Interviewer: The target is the ribonucleases P/MRP subunit Pop8-like domain-containing protein from Candida: MSLRDQNRTEKLPKDNGDKDWLYLNLEIFPDPIINQDKAKLTKYEQIDIDLITWRTLIMISLNKMYGLIGESSPFEIPAELSSKSIILKIQTEDKEKFNNSLLSYTFNLNKYTELDLNCYIKIKKSAHYVALVM

The starting binder is: GDKELEKEVEEYKEKFKEVYRKKGYKDEKEIDRAVDAIVNSAKKFVKELVKNYDEEERKKKYRKDLLRFLKLILRELKD

Co-folded model of the target and the binder:
């Protein structure tokens, strides 16, 4: 059992319906051109995006959109859902800030792995209860 | 030990400040605050990440993961 699987089950946030918090299901996707390179696609599928990488990506996306002010937006990563997906916990009031930052952010995976591949993040679901975004 | 790690962290903090200065930010108080927030957030996150290891392994992993995290942040920030 991977560390990610343990985090999914043991660290699910305790949520009593408090609408001050918003949970986002985030997933990384590669540039669709990878489908033309089977060897690269196979390598991508084997990559496990760790929590340090996820936190870096989120912090930098905020910085690129909002500069110094963006660096002060609190967030937590209560769960890893797969090798390429997490649950992000934010303050509801910051919903647009995170939406704008994440939707506009592209990055190359070569800064975190050895794979030269442009990637982006999708917000697959959002809700005030973690169970609704799993 | 801990003194060596804090020296390396201070070196990263100065590098972060220089990146912001090169990007045109001029308010040193705002730069200091942002850089402190970055480093403090990174420390808190890595401490939580390694909390379940025993003391000796926790200290070793904390150092490794924190420095890797600060290095990644610096590389992205320069971009």
């Amino acid at each position: 059992m991977s560390l990610r699987d343990q985090n999914r089950t043991e660290k699910l946030p305790k949520d009593n319906g408090d609408k001050d918090w918003l949970y986002l299901n985030l997933e990384i996707f590669p540039d669709p051109i990878i489908n033309q390179d089977k060897a690269k696609l196979t390598k991508y599928e084997q990559i496990d995006i760790d929590l340090i990488t996820w936190r870096t990506l989120i912090m930098i996306s905020l910085n690129k959109m909002y500069g110094l002010i963006g660096e002060s937006s609190p967030f937590e990563i209560p769960a890893e859902l797969s090798s390429k997906s997490i649950i992000l916990k934010i303050q509801t009031e910051d919903k647009e800030k995170f939406n704008n930052s994440l939707l506009s952010y592209t990055f190359n995976l070569n800064k975190y792995t050895e794979l030269d591949l442009n990637c982006y993040i999708k917000i697959k679901k959002s809700a005030h209860y973690v169970a609704l975004v799993m | 030990g801990d003194k060596e790690l804090e020296k390396e962290v201070e070196e990263y903090k100065e590098k972060f400040k220089e990146v912001y200065r090169k990007k045109g930010y001029k308010d040193e108080k705002e730069i200091d605050r942002a850089v402190d927030a970055i480093v403090n957030s990174a420390k808190k996150f890595v401490k939580e990440l390694v909390k379940n290891y025993d003391e000796e392994e926790r200290k070793k992993k904390y150092r490794k993961d924190l420095l890797r995290f600060l290095k990644l942040i610096l590389r992205e920030l320069k971009d």

Designer: Every structure and change in binding described here is a prediction, not a measurement.

Interviewer: What do Y20F and E76V do to the binder?

Designer: Computed binding goes up, and this variant becomes the parent sequence. In binder helix 3, Glu76 hydrogen-bonds to target Tyr105 and Tyr112 and forms a salt bridge with Lys111. Val76 gives these up but still rests against target Ile60 and Tyr112. In helix 1, Phe20 keeps contact with target Leu68 while losing the hydrogen bond to Asn63. Nonpolar side chains may suit these patches, though neither substitution can be credited alone.

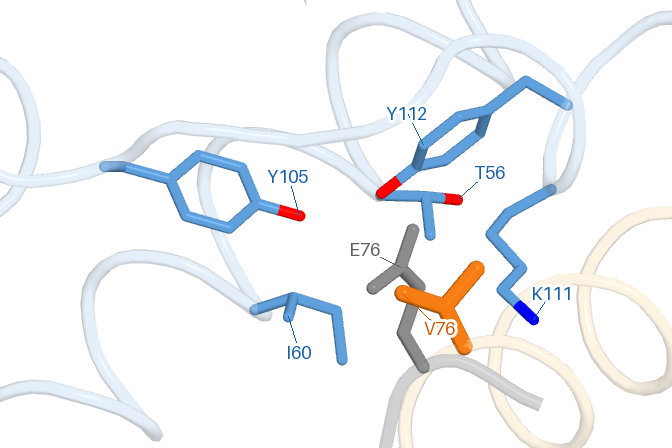
E76V beside target Thr56, Ile60, Tyr105, Lys111 and Tyr112, with the old side chain gray, the new one orange and target residues blue. In every panel, a dashed line is a polar contact in that particular model; some don't hold up in repeat predictions, and the text doesn't count them.

Interviewer: What about A37F with F45E, in helix 2?

Designer: The predicted effect is strongly negative, so neither is kept. In the parent sequence, Ala37 sits against target Gly70, and Phe45 covers target Leu51, Ile52 and Arg55. The variant cannot be placed reliably on the target, so its contacts are unknown. Crowding at binder position 37 and a charge beside the target's hydrophobic residues are both plausible causes.

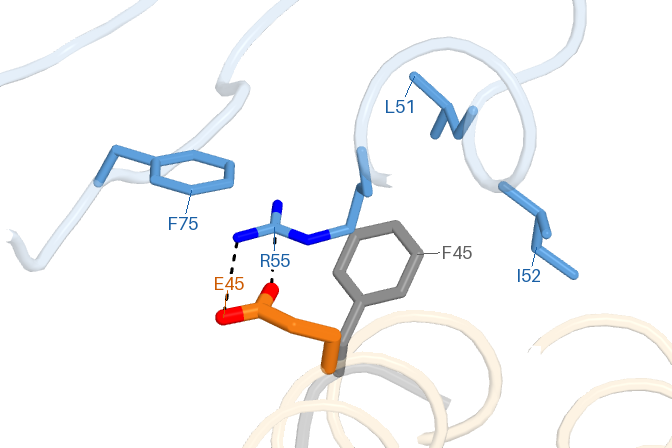
F45E with target Leu51, Ile52, Arg55 and Phe75.

Interviewer: And R68W alone, in helix 3?

Designer: Computed binding goes down sharply, and the parent sequence stays. Binder Arg68 forms a salt bridge with target Asp50 and leans on Ile52. Tryptophan retains only the Ile52 contact, suggesting that a large ring cannot make up for the charge pair.

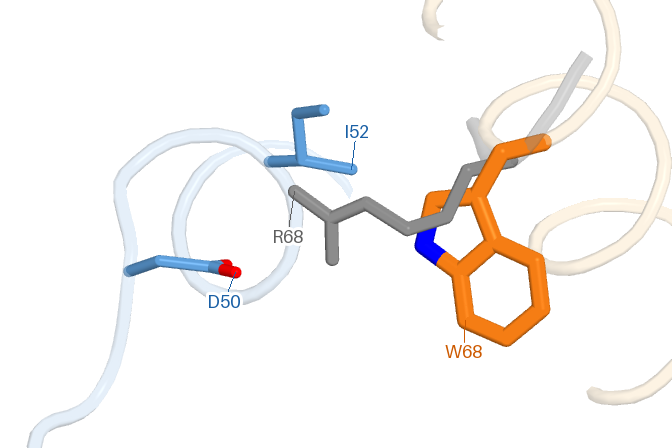
R68W beside target Asp50 and Ile52.

Interviewer: How do I38L and I73L fare?

Designer: The modelled interface improves, and both join the parent sequence. In helix 2, binder residue 38 shifts from target Met59 to Ile69. In helix 3, Leu73 keeps target Met59 and also reaches Thr56. Leucine and isoleucine are equal in size but branch differently, so the pair's gain probably reflects a closer fit.

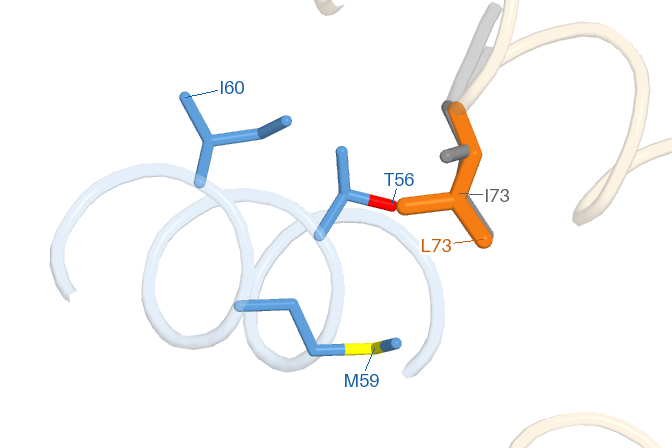
I73L with target Thr56, Met59 and Ile60.

Interviewer: What happens with F20L and R75Q?

Designer: Computed binding is about the same, and the parent sequence is retained. Binder residue 20 moves from target Leu68 to Ile69, while Gln75 lacks the arginine's hydrogen bond to the backbone of target Lys111. Binder Tyr25, Glu30 and Ala34 also leave target Leu68. Possibly in compensation, Tyr25 hydrogen-bonds to the backbone of target Gly67, and binder Ser41 meets target Glu71.

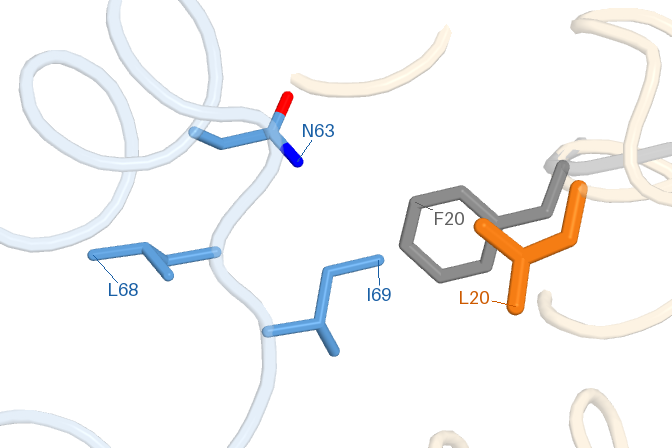
F20L near target Asn63, Leu68 and Ile69.

Interviewer: What does V76L do?

Designer: It is computed to be unfavorable, so valine stays. Binder Val76 nestles among target Thr56, Ile60 and Tyr112, and leucine trades Thr56 for Lys111. Binder Arg75 also settles against that lysine, but binder Ser41 loses its hydrogen bond to target Arg55. The longer side chain may nudge the binder out of position.

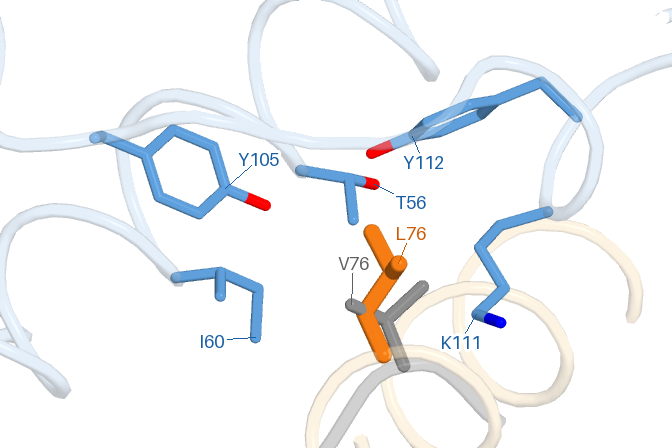
V76L among target Thr56, Ile60, Tyr105, Lys111 and Tyr112.

Interviewer: And Y25L together with F45D?

Designer: The modelled interface deteriorates greatly, and both are dropped. Tyr25, in a binder loop, touches target Leu68 and hydrogen-bonds to its backbone, whereas Leu25 makes no lasting contact. Binder Phe20, Glu30 and Ala34 lose that target leucine too. Asp45 gains a salt bridge with target Arg55 but abandons Leu51 and Ile52. The new charge pair apparently cannot offset losses at both hydrophobic patches.

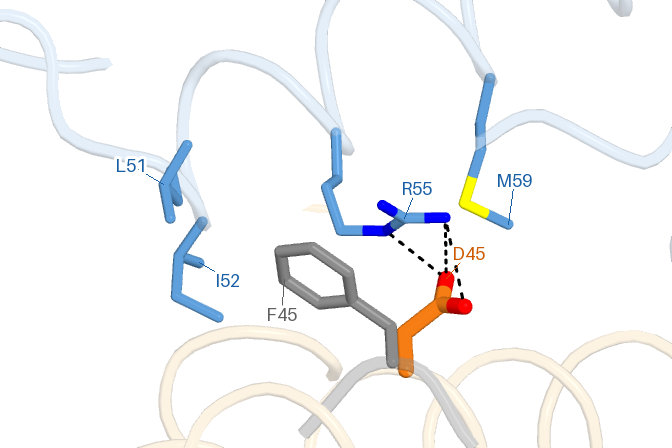
F45D with target Leu51, Ile52, Arg55 and Met59.

Interviewer: What is the effect of K44D?

Designer: The predicted effect is essentially neutral, and the parent sequence keeps Lys44. Neither side chain at this helix 2 position engages the target consistently, which probably explains why reversing the charge matters so little.

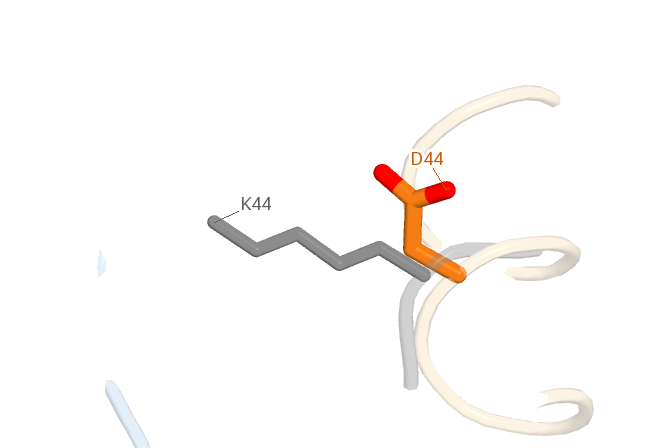
K44D, with no target residue near enough to be drawn.

Interviewer: How about A34S and S41A, on the same helix?

Designer: Computed binding goes down, so neither is carried forward. Binder residue 34 touches target Leu68 either way, but Ala41 cannot make the serine's hydrogen bond to target Arg55. The cost could come from that missing bond, from placing a polar hydroxyl beside the leucine, or from both.

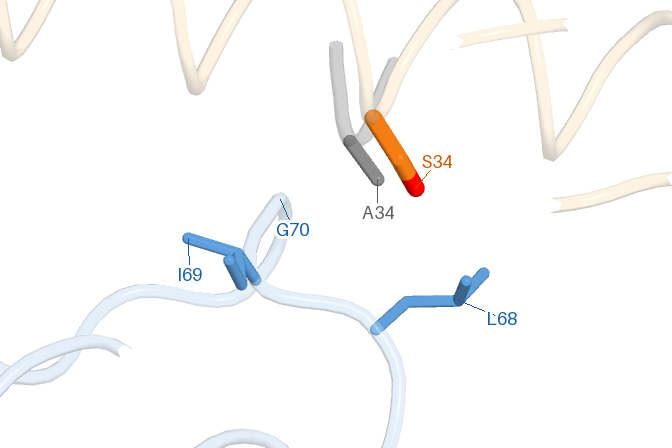
A34S beside target Leu68, Ile69 and Gly70.

Interviewer: What comes of F69H, in helix 3?

Designer: The predicted effect is positive, and His69 enters the parent sequence. Binder Phe69 lies against target Ile52, Arg55, Thr56 and Met59. Histidine lets go of Met59 but keeps the rest and adds hydrogen bonds to Arg55 and Thr56. Although binder Val76 loses contact with target Thr56, a ring that can both pack and hydrogen-bond seems to suit this partly polar site.

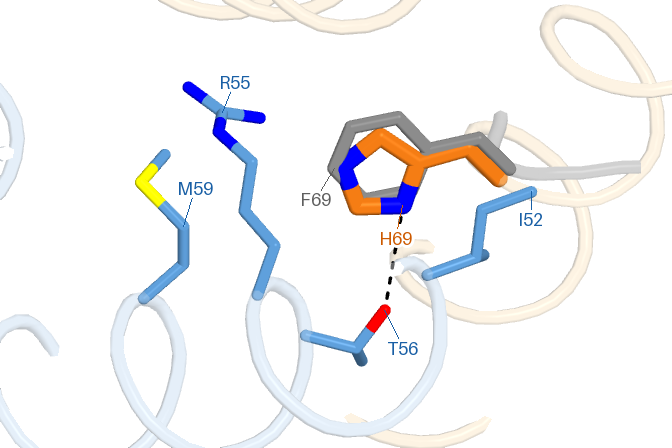
F69H among target Ile52, Arg55, Thr56 and Met59.

Interviewer: And L72F with L77I, further along that helix?

Designer: The pair is computed to be unfavorable and is set aside. Binder Phe72 keeps the leucine's contacts with target Thr56 and Tyr112 and adds Ile52, while binder Asp65 and Arg68 lose their hold on that isoleucine. Binder residue 77 touches target Ile60 and Asn63 in either form. The bulky ring may displace its neighbors, but I77's different branching could also contribute.

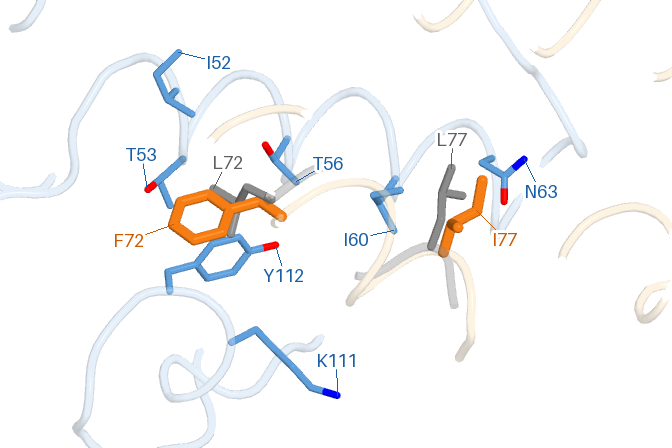
L72F and L77I with target Ile52, Thr53, Thr56, Ile60, Asn63, Lys111 and Tyr112.

Interviewer: What do D65V and D79A do?

Designer: Computed binding goes down steeply, leaving the parent sequence unchanged. Asp79, at the binder's tail, forms a salt bridge with target Lys111, which alanine merely touches. In helix 3, Val65 keeps the aspartate's contact with target Ile52, but binder Leu49 and Arg68 lose theirs, and Leu49 also leaves target Leu51. Both the missing charge pair and the disturbed packing are likely costs.

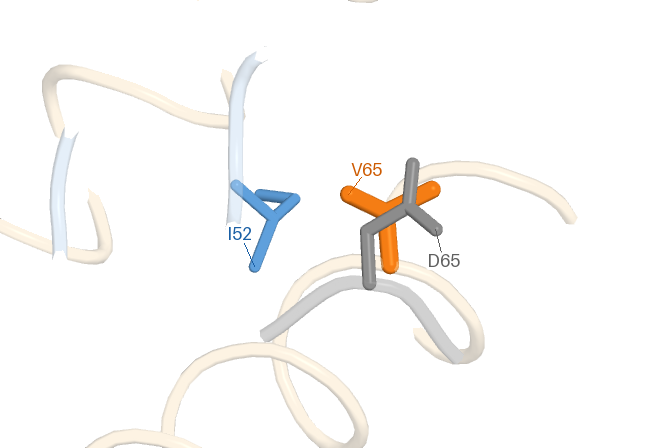
D65V beside target Ile52.

Interviewer: What if R68W is combined with H69Q?

Designer: The modelled interface deteriorates, and the variant is not kept. Binder Trp68 again touches target Ile52 without the salt bridge to Asp50. Binder Gln69 keeps target Ile52 and the hydrogen bond to Thr56, but loses the ring's packing there and all contact with Arg55. The drop is smaller than for R68W alone, but the parent sequence differs, so this does not show that glutamine helps.

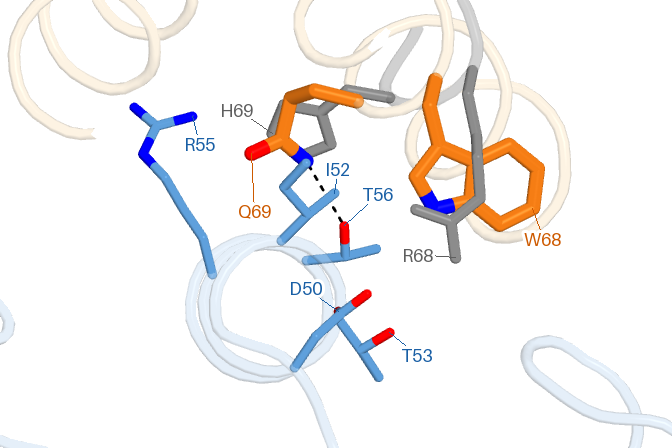
H69Q and R68W with target Asp50, Ile52, Thr53, Arg55 and Thr56.

Interviewer: How does the variant with A42I and L72S compare?

Designer: Computed binding holds roughly level, and the parent sequence stands. In helix 2, Ala42 only grazes target Arg55, whereas Ile42 reaches Met59. Binder Ser72 replaces the leucine's packing against target Thr56 and Tyr112 with a hydrogen bond to Thr56. Binder Leu73 and Val76 gain contacts, while Phe45 and Leu49 lose some, so gains and losses may cancel.

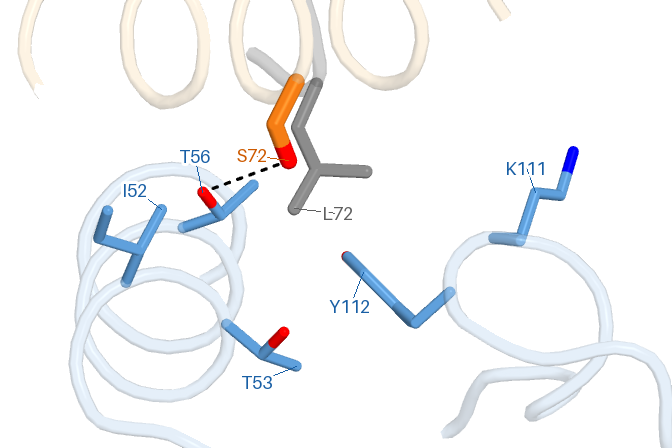
L72S near target Ile52, Thr53, Thr56, Lys111 and Tyr112.

Interviewer: What about E30K and D79L?

Designer: Together they are computed to be highly unfavorable, and both are discarded. Glu30, in binder helix 2, rests on target Leu68, while Lys30 finds no stable partner. Binder Leu79 touches target Lys111 but cannot pair with its charge. This echoes the variant containing D79A and points to the salt bridge, although neither variant isolates it.

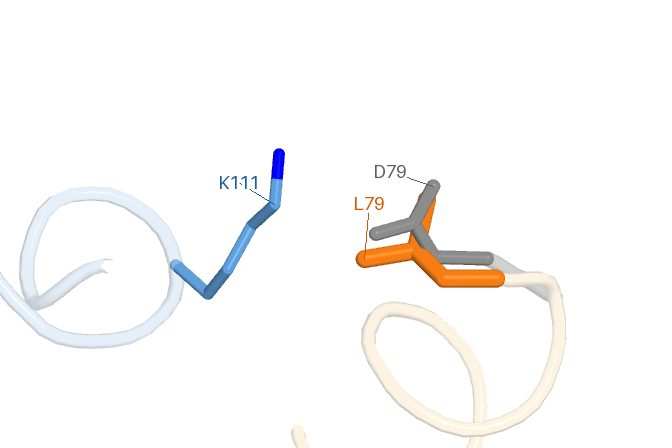
D79L beside target Lys111.

Interviewer: And F45Y with R68L?

Designer: The predicted effect is large and negative, so the parent sequence remains. No dependable arrangement of the complex emerges, and new contacts cannot explain the result. Leucine cannot reproduce binder Arg68's salt bridge with target Asp50, and tyrosine adds a hydroxyl where binder Phe45 meets target Leu51, Ile52 and Arg55. Either could matter.

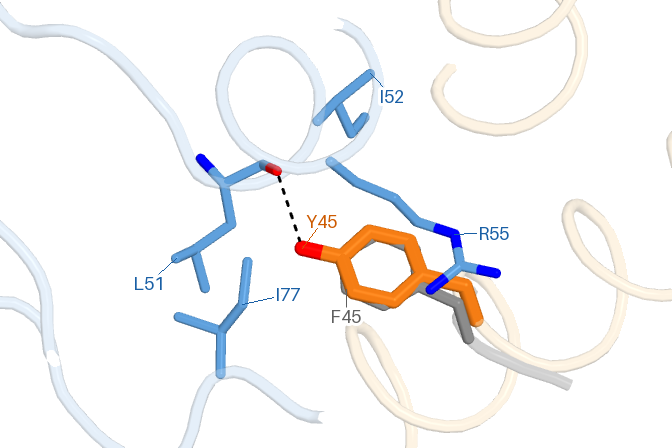
F45Y with target Leu51, Ile52, Arg55 and Ile77.

Interviewer: Which design comes out best overall?

Designer: The one carrying Y20F, I38L, F69H, I73L and E76V. Its computed binding is far better than the starting binder's, and its interface is predicted with confidence: GDKELEKEVEEYKEKFKEVFRKKGYKDEKEIDRAVDALVNSAKKFVKELVKNYDEEERKKKYRKDLLRHLKLLLRVLKD

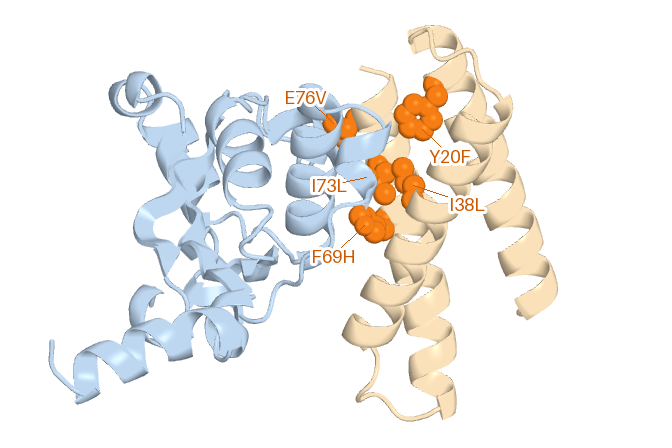
The whole final complex, with the target pale blue, the binder pale orange and side chains that differ from the start as orange spheres.

Interviewer: What does this target want from a binder?

Designer: The predictions favor a largely nonpolar face on helices 2 and 3, flanked by charge pairs: binder Arg68 with target Asp50 and, less directly supported, binder Asp79 with target Lys111. Binder Phe45 and Leu49 cover target Leu51 and Ile52, while leucines at 72, 73 and 77 and a compact valine at 76 fit the surface around target Thr56, Met59, Ile60 and Tyr112. Polar groups are favored where they find partners, most clearly binder His69 with target Arg55 and Thr56, and possibly binder Ser41 with the same arginine. Binder Phe20, Tyr25, Glu30 and Ala34 surround target Leu68, though that patch can rearrange at little predicted cost.

The predictions argue against tryptophan at binder position 68 and leucine at 76. With the caution that these come from paired substitutions, they also discourage an acidic residue at 45, a bulky ring at 72 and removing the negative charge at 79.